A phenylalanine sits in a loop of the target, an aromatic ring in a site otherwise rich in acidic side chains. The target is a blue (type 1) copper domain-containing protein from Natrialbaceae, and the binder is a 119-residue nanobody. The structures and binding effects described here may be plausible, but they are computed, not measured.

Target sequence: MTRDSAISRRTALKLTGGAAATALVAGCNDNGNGNGEDDDADAEPDGFEIEPGTEIEFDAQTPGWVGMEPAEIDGEENPTLILEEGEEYTMGWNEGDGAEHNIEIRDDGGDVVDDLQTEEVTEGGEDQFLTFEASSEMAAYVCDPHETTMNGDLVVE

Starting nanobody: QVQLQESGGGLVQAGGSLRLSCAASGISISINVLAWYRQTPGKQRERIAIITTSGITAYVDSVKGRFTISRDDAKNTMYLQMNSLIPEDTAVYYCNLRPAGIPGAEEFWGRGTQVTVSS

This is the structural model for those sequences.
Amino acid sequence: MTRDSAISRRTALKLTGGAAATALVAGCNDNGNGNGEDDDADAEPDGFEIEPGTEIEFDAQTPGWVGMEPAEIDGEENPTLILEEGEEYTMGWNEGDGAEHNIEIRDDGGDVVDDLQTEEVTEGGEDQFLTFEASSEMAAYVCDPHETTMNGDLVVE
Amino acid sequence: QVQLQESGGGLVQAGGSLRLSCAASGISISINVLAWYRQTPGKQRERIAIITTSGITAYVDSVKGRFTISRDDAKNTMYLQMNSLIPEDTAVYYCNLRPAGIPGAEEFWGRGTQVTVSS
């Protein structure tokens, strides 16, 4: 299964949450994933480059992660984040909608990378922040209970 | 020329309600993230409510449950319903609009409207 999935619409989504979406070719991206060779070269992801060392914060809302920090992602739904390989970042949430949430980092097969996951809780805070060194296998940040709506892409370069 | 015009501010007794409006011209709000900020003298401007293009809302704790942000894309206007006002809500309120999904995009601000809550 390729990544495909791209341009598309970021959608995602596999059952396991995977990860993950450039029609240069006249736009045809359809099924996604798996067989495409089309390798979609990505259409430009509308991604936000995040400086190394940044603490990235979301508001955890069941219909989607809402960016809060840094200012470039404030208000963005499930923003695509572009990270630099080998650099350290912190990512998590303080405020939410009262439903149970966690945050975890997954690879493109939908598996949690390096045990980077928090417990499912109804209120955020310090224990809902992950500190990690970005690596190229990281493909998404996801809330496991709400993986079809609360998932965003990570692009490690 | 993008312009944002706030209205609906004024003096109100504690416990009362106000509804602020922000009408946009020169840009469509439909592709923008919208927010309300407020500022009291001597403090930095604080975002208190935000609504995404798909309608997801988030609020700071000090206003949760009392304030409701909404958008009416057909009228190119967003609103802030403020209930159960307390003197600490006294501030200048600004609307803010930023294109969604475009890193570095210019954001736009209204000129602000004063809300004063008397005790």
């Amino acid at each position: 299964m390729t990544r495909d999935s791209a341009i598309s619409r970021r959608t995602a989504l596999k059952l396991t949450g995977g990860a993950a979406a450039t029609a240069l070719v006249a736009g045809c991206n359809d099924n996604g994933n798996g067989n495409g060779e089309d390798d979609d070269a990505d259409a430009e992801p509308d991604g936000f480059e995040i400086e190394p060392g940044t603490e990235i914060e979301f508001d955890a809302q069941t219909p989607g992660w809402v960016g809060m920090e840094p200012a470039e992602i404030d208000g963005e739904e499930n923003p695509t984040l572009i990270l630099e390989e080998g650099e350290e970042y912190t990512m998590g949430w303080n405020e939410g909608d009262g439903a149970e949430h966690n945050i975890e980092i997954r690879d493109d097969g939908g598996d949690v990378v390096d045990d980077l996951q928090t417990e499912e809780v109804t209120e955020g805070g310090e224990d809902q922040f992950l500190t990690f060194e970005a690596s190229s296998e990281m493909a998404a940040y996801v809330c496991d209970p709400h993986e079809t709506t609360m998932n965003g892409d990570l692009v490690v370069e | 020329q993008v312009q944002l015009q706030e209205s609906g501010g004024g003096l109100v007794q504690a416990g009362g309600s106000l509804r602020l409006s922000c009408a946009a011209s020169g840009i469509s709000i439909s592709i923008n993230v919208l927010a309300w900020y407020r500022q009291t003298p001597g403090k930095q401007r604080e975002r208190i409510a935000i609504i995404t293009t798909s309608g997801i809302t988030a609020y700071v704790d000090s206003v949760k449950g009392r304030f409701t942000i909404s958008r009416d894309d057909a009228k190119n206007t967003m609103y802030l319903q403020m209930n159960s006002l307390i003197p600490e809500d006294t501030a200048v309120y600004y609307c803010n609009l930023r294109p969604a999904g475009i890193p570095g995009a210019e954001e736009f601000w209204g000129r602000g409207t004063q809300v004063t809550v008397s005790s």

Residues are numbered sequentially along each chain, without an antibody numbering scheme. Each mutant is built on the working design, the best so far, and compared with it.

## Mutant 1: P103R

With P103R on the binder, predicted affinity falls far below that of the working design. P103, in CDR3, rests against that phenylalanine, target F48. Arginine might seem suited to an acidic target, but it replaces a compact nonpolar ring with a long, charged chain, and the mutant cannot be placed reliably. The proline stays.

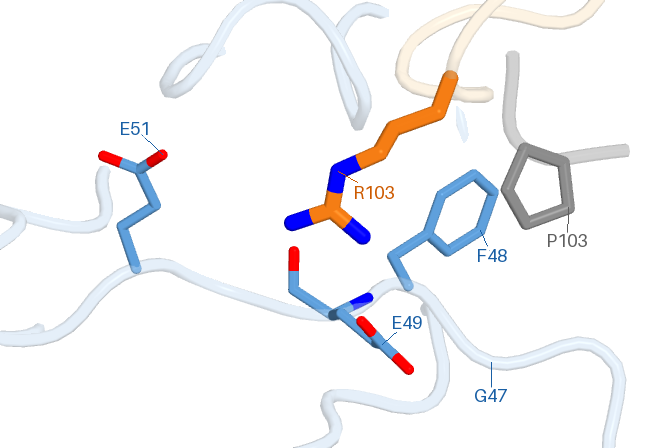
P103R laid onto the earlier pose near target G47, F48, E49 and E51, with the old side chain gray, the new one orange and target residues blue. Here and below, any dashes link polar atoms that lie close in one sampled model; the discussion ignores those that don't recur across predictions.

## Mutant 2: T57A

Following T57A, modelled affinity decreases sharply. Binder T57, in CDR2, only grazes target Q61, yet the alanine mutant has no dependable pose. So small a contact does not explain the loss. Threonine's branched side chain may help hold the local backbone in shape, and it is retained.

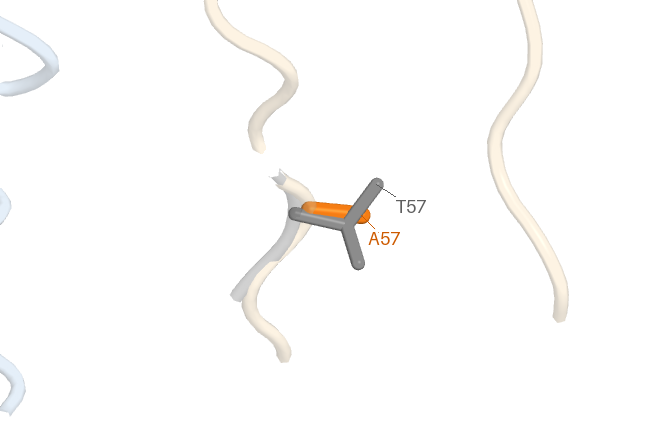
T57A laid onto the earlier pose, with no target residue close enough to be drawn.

## Mutant 3: P103E

Predicted affinity for P103E goes down steeply. The binder again gives up its proline against target F48, and the binding mode becomes uncertain. Since both charges fare badly, the trouble is probably the loss of proline more than the sign of the charge.

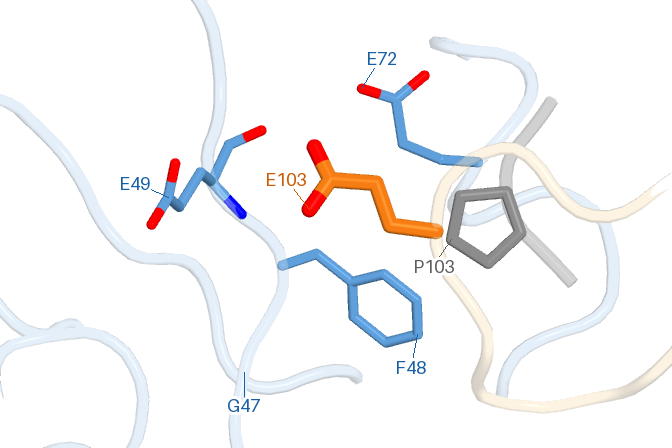
P103E beside target G47, F48, E49 and E72.

## Mutant 4: R98Q

As a result of R98Q, computed affinity drops by a wide margin. Binder R98, in CDR3, hydrogen-bonds to the backbone of target A71 and D74. Glutamine can also donate hydrogen bonds, but it is shorter and neutral, and no convincing complex emerges. Arginine's reach and positive charge likely both matter on this acidic stretch, so it stays.

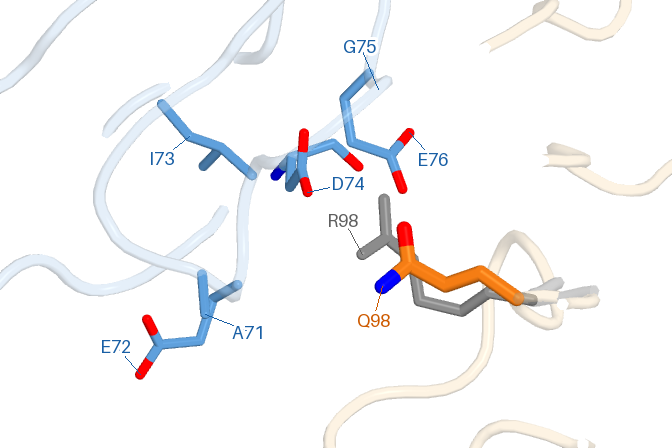
R98Q laid onto the earlier pose, alongside target A71 through E76.

## Mutant 5: N32A

Per the model, binding after N32A moves upward. Binder position 32, in CDR1, makes no lasting contact with the target as either asparagine or alanine, so the contacts do not explain the gain. An indirect effect is possible, since neighbouring binder V33 lies against target G75. N32A joins the working design.

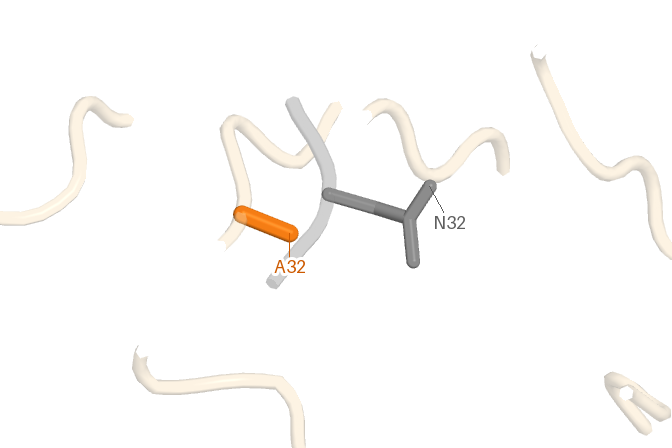
N32A, with no target residue near enough to appear.

## Mutant 6: G101I

With G101I, predicted binding goes down. In the working design, the backbone of CDR3 residue G101 hydrogen-bonds to target E76. The mutant adopts a different pose, in which I101 forms backbone hydrogen bonds to target T62 and D97 and leans against D97. New contacts need not mean a better complex, and the glycine is kept.

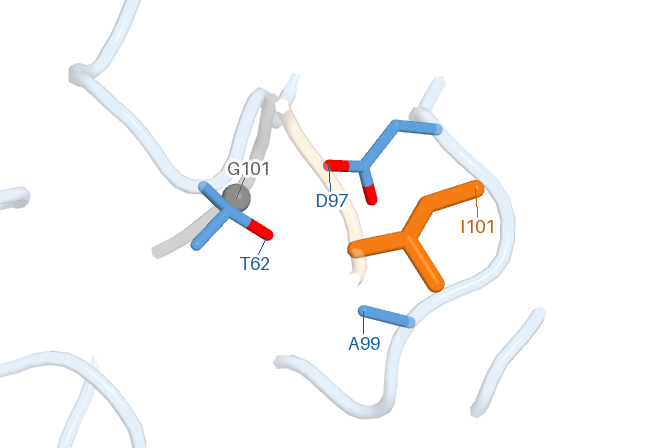
G101I near target T62, D97 and A99, with the old binder laid onto the new pose.

## Mutant 7: P103Y

P103Y leaves predicted affinity far below the working design's. A tyrosine on the binder could in principle stack with target F48, where the proline sits, but the mutant finds no trustworthy pose. An aromatic partner nearby does not guarantee the room or geometry for stacking.

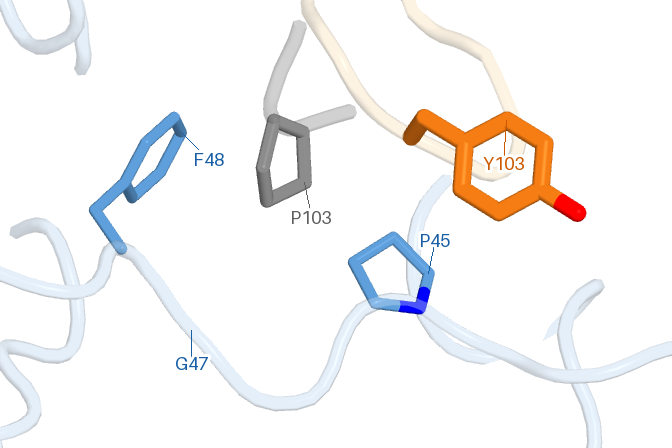
P103Y laid onto the earlier pose near target P45, G47 and F48.

## Mutant 8: P103W

Following P103W, modelled affinity decreases greatly. Tryptophan offers target F48 much more nonpolar surface than proline does, yet the binder's placement is again unresolved. Proline also restricts the backbone, and the extra surface may not make up for a looser CDR3.

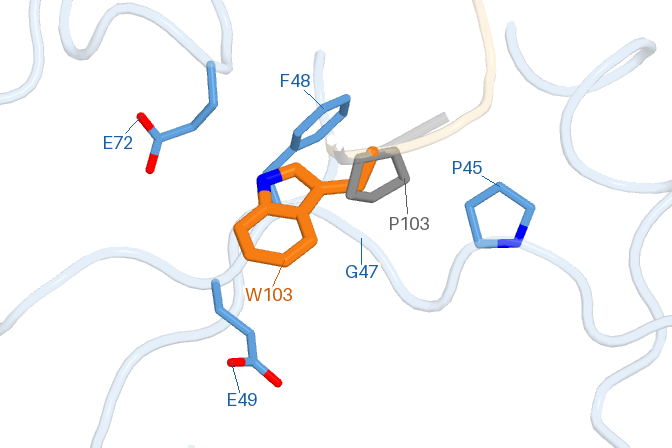
P103W laid onto the earlier pose near target P45, G47, F48, E49 and E72.

## Mutant 9: I56Y

Predicted affinity for I56Y goes down heavily. Binder I56, in CDR2, nestles among target Q61, P63, V66 and E77. With tyrosine there, no reliable complex is found. The branched aliphatic chain probably fits this surface in a way that a longer, flat ring cannot, and the isoleucine remains.

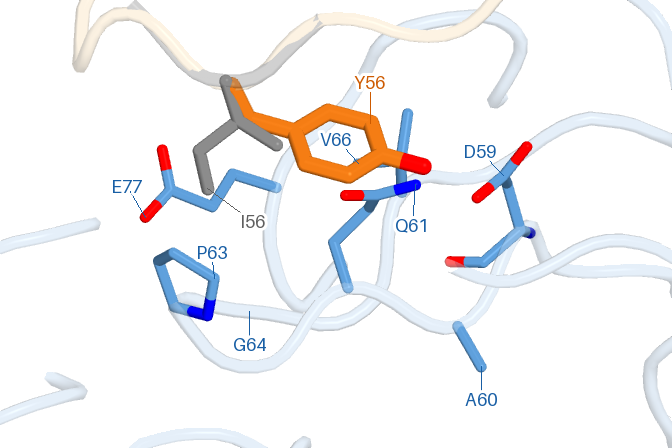
I56Y laid onto the earlier pose, with nearby target residues including Q61, P63, V66 and E77.

## Mutant 10: A100K

As a result of A100K, computed affinity falls sharply. Binder position 100, in CDR3, only brushes target E76 as either alanine or lysine, so the new charge gains no salt bridge. Meanwhile, binder I50 loses its packing against target D74 and G75, and binder T52 loses its contact with target V66. The longer side chain seems to unsettle the fit as far away as CDR2, and the alanine is kept.

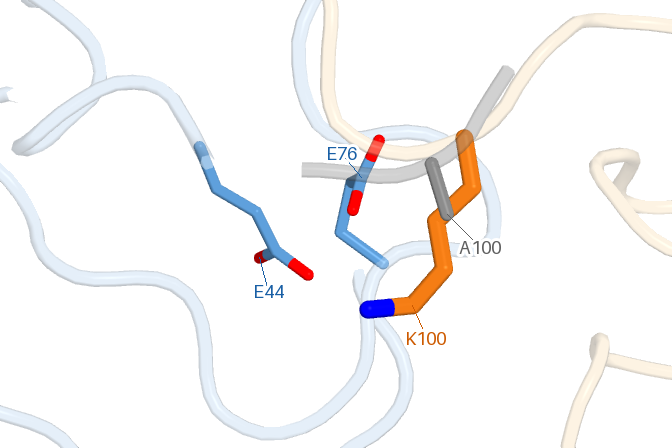
A100K near target E44 and E76.

## Mutant 11: I56W

Per the model, binding after I56W moves far downward. Isoleucine's fit against target Q61, P63, V66 and E77 gives way to an uncertain pose. Tryptophan and tyrosine fare alike, which suggests that this spot has little room for a bulky ring.

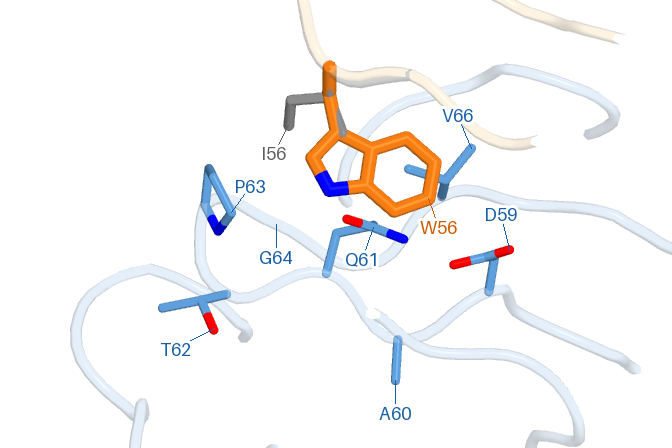
I56W laid onto the earlier pose, with nearby target residues including D59, Q61, P63 and V66.

## Mutant 12: P103F

With P103F, predicted binding drops a long way. Phenylalanine has no polar group to accommodate beside target F48, but it too yields no credible pose. Charged and aromatic replacements all lose heavily, pointing to proline's compact shape, its backbone constraint, or both.

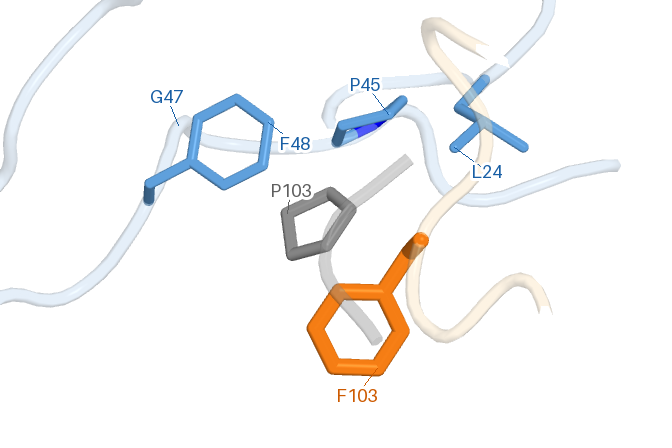
P103F laid onto the earlier pose near target L24, P45, G47 and F48.

## Mutant 13: G101M

G101M takes predicted affinity far below that of the working design. The backbone hydrogen bond to target E76 disappears as the binder changes pose. M101 instead bonds through its backbone to target T62 and lies against D97, much as isoleucine does. Even a flexible, unbranched side chain appears hard to fit into the original arrangement.

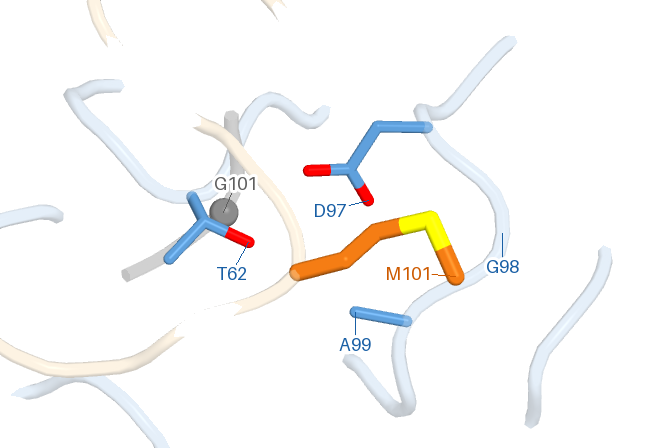
G101M near target T62, D97, G98 and A99, with the old binder laid onto the new pose.

## Mutant 14: G101T

Following G101T, modelled affinity decreases steeply. Threonine is smaller and more polar than isoleucine or methionine, yet this mutant cannot be positioned with confidence. Reaching target E76 with the binder's backbone may require the close approach or unusual backbone angles that glycine allows.

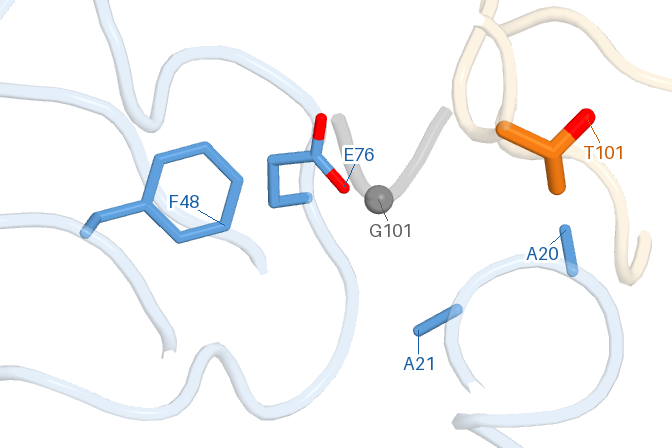
G101T laid onto the earlier pose near target A20, A21, F48 and E76.

## Mutant 15: A58I

Predicted affinity for A58I goes up. Binder A58, in CDR2, touches target D59. Isoleucine keeps that contact and also reaches target V66, extending the nonpolar patch that binder T52 and I56 already cover. The salt bridge between binder K64 and target E95 is lost, but the added packing plausibly outweighs it, since exposed salt bridges often contribute little. A58I is carried forward.

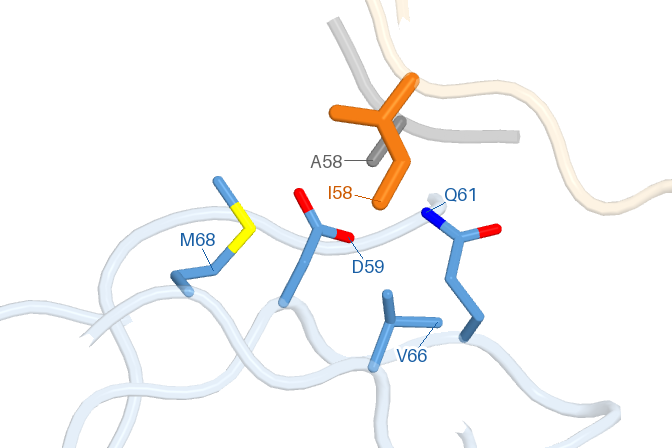
A58I beside target D59, Q61, V66 and M68.

## The resulting design

The best design is N32A+A58I. It is predicted to bind far better than the starting nanobody, and its interface is modelled with confidence.

Final nanobody: QVQLQESGGGLVQAGGSLRLSCAASGISISIAVLAWYRQTPGKQRERIAIITTSGITIYVDSVKGRFTISRDDAKNTMYLQMNSLIPEDTAVYYCNLRPAGIPGAEEFWGRGTQVTVSS

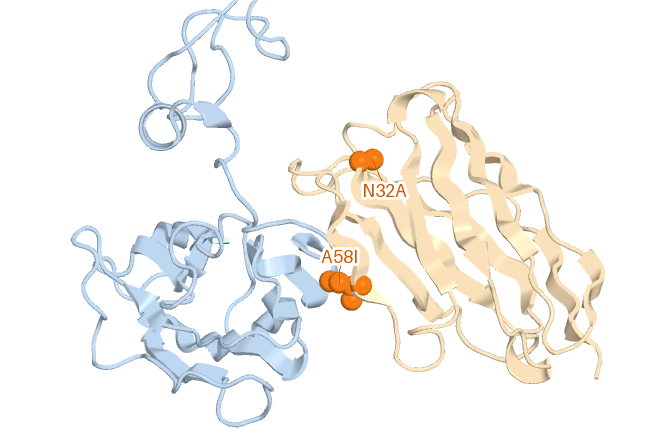
The final complex, with the target pale blue, the binder pale orange and the side chains changed by N32A+A58I as orange spheres.

## What this target wants

The predictions favor aliphatic packing around target V66, supplied by binder I56 and I58 with T52 alongside. Position 58 benefits from growing beyond alanine, whereas aromatic rings at 56 are best avoided. Threonine is preferred to alanine at 57, and alanine to asparagine at 32, although direct contacts explain neither preference.

The acidic loop from target D74 to E77 is met by polar partners and close packing. Binder R47 forms a salt bridge with D74, R98 hydrogen-bonds to its backbone, and T53 and S54 hydrogen-bond to E77. Binder I50 and V33 cover D74 and G75, respectively. Of these positions only 98 is tested, and it favors arginine over glutamine. Binder D61 remains near the like-charged target E95, a possible repulsion that is also untested.

In CDR3, the predictions favor small residues: alanine at 100, glycine at 101 for the backbone bond to target E76, and proline at 103 against target F48. Avoid adding bulk to this stretch, or adding positive charge simply because the target is acidic.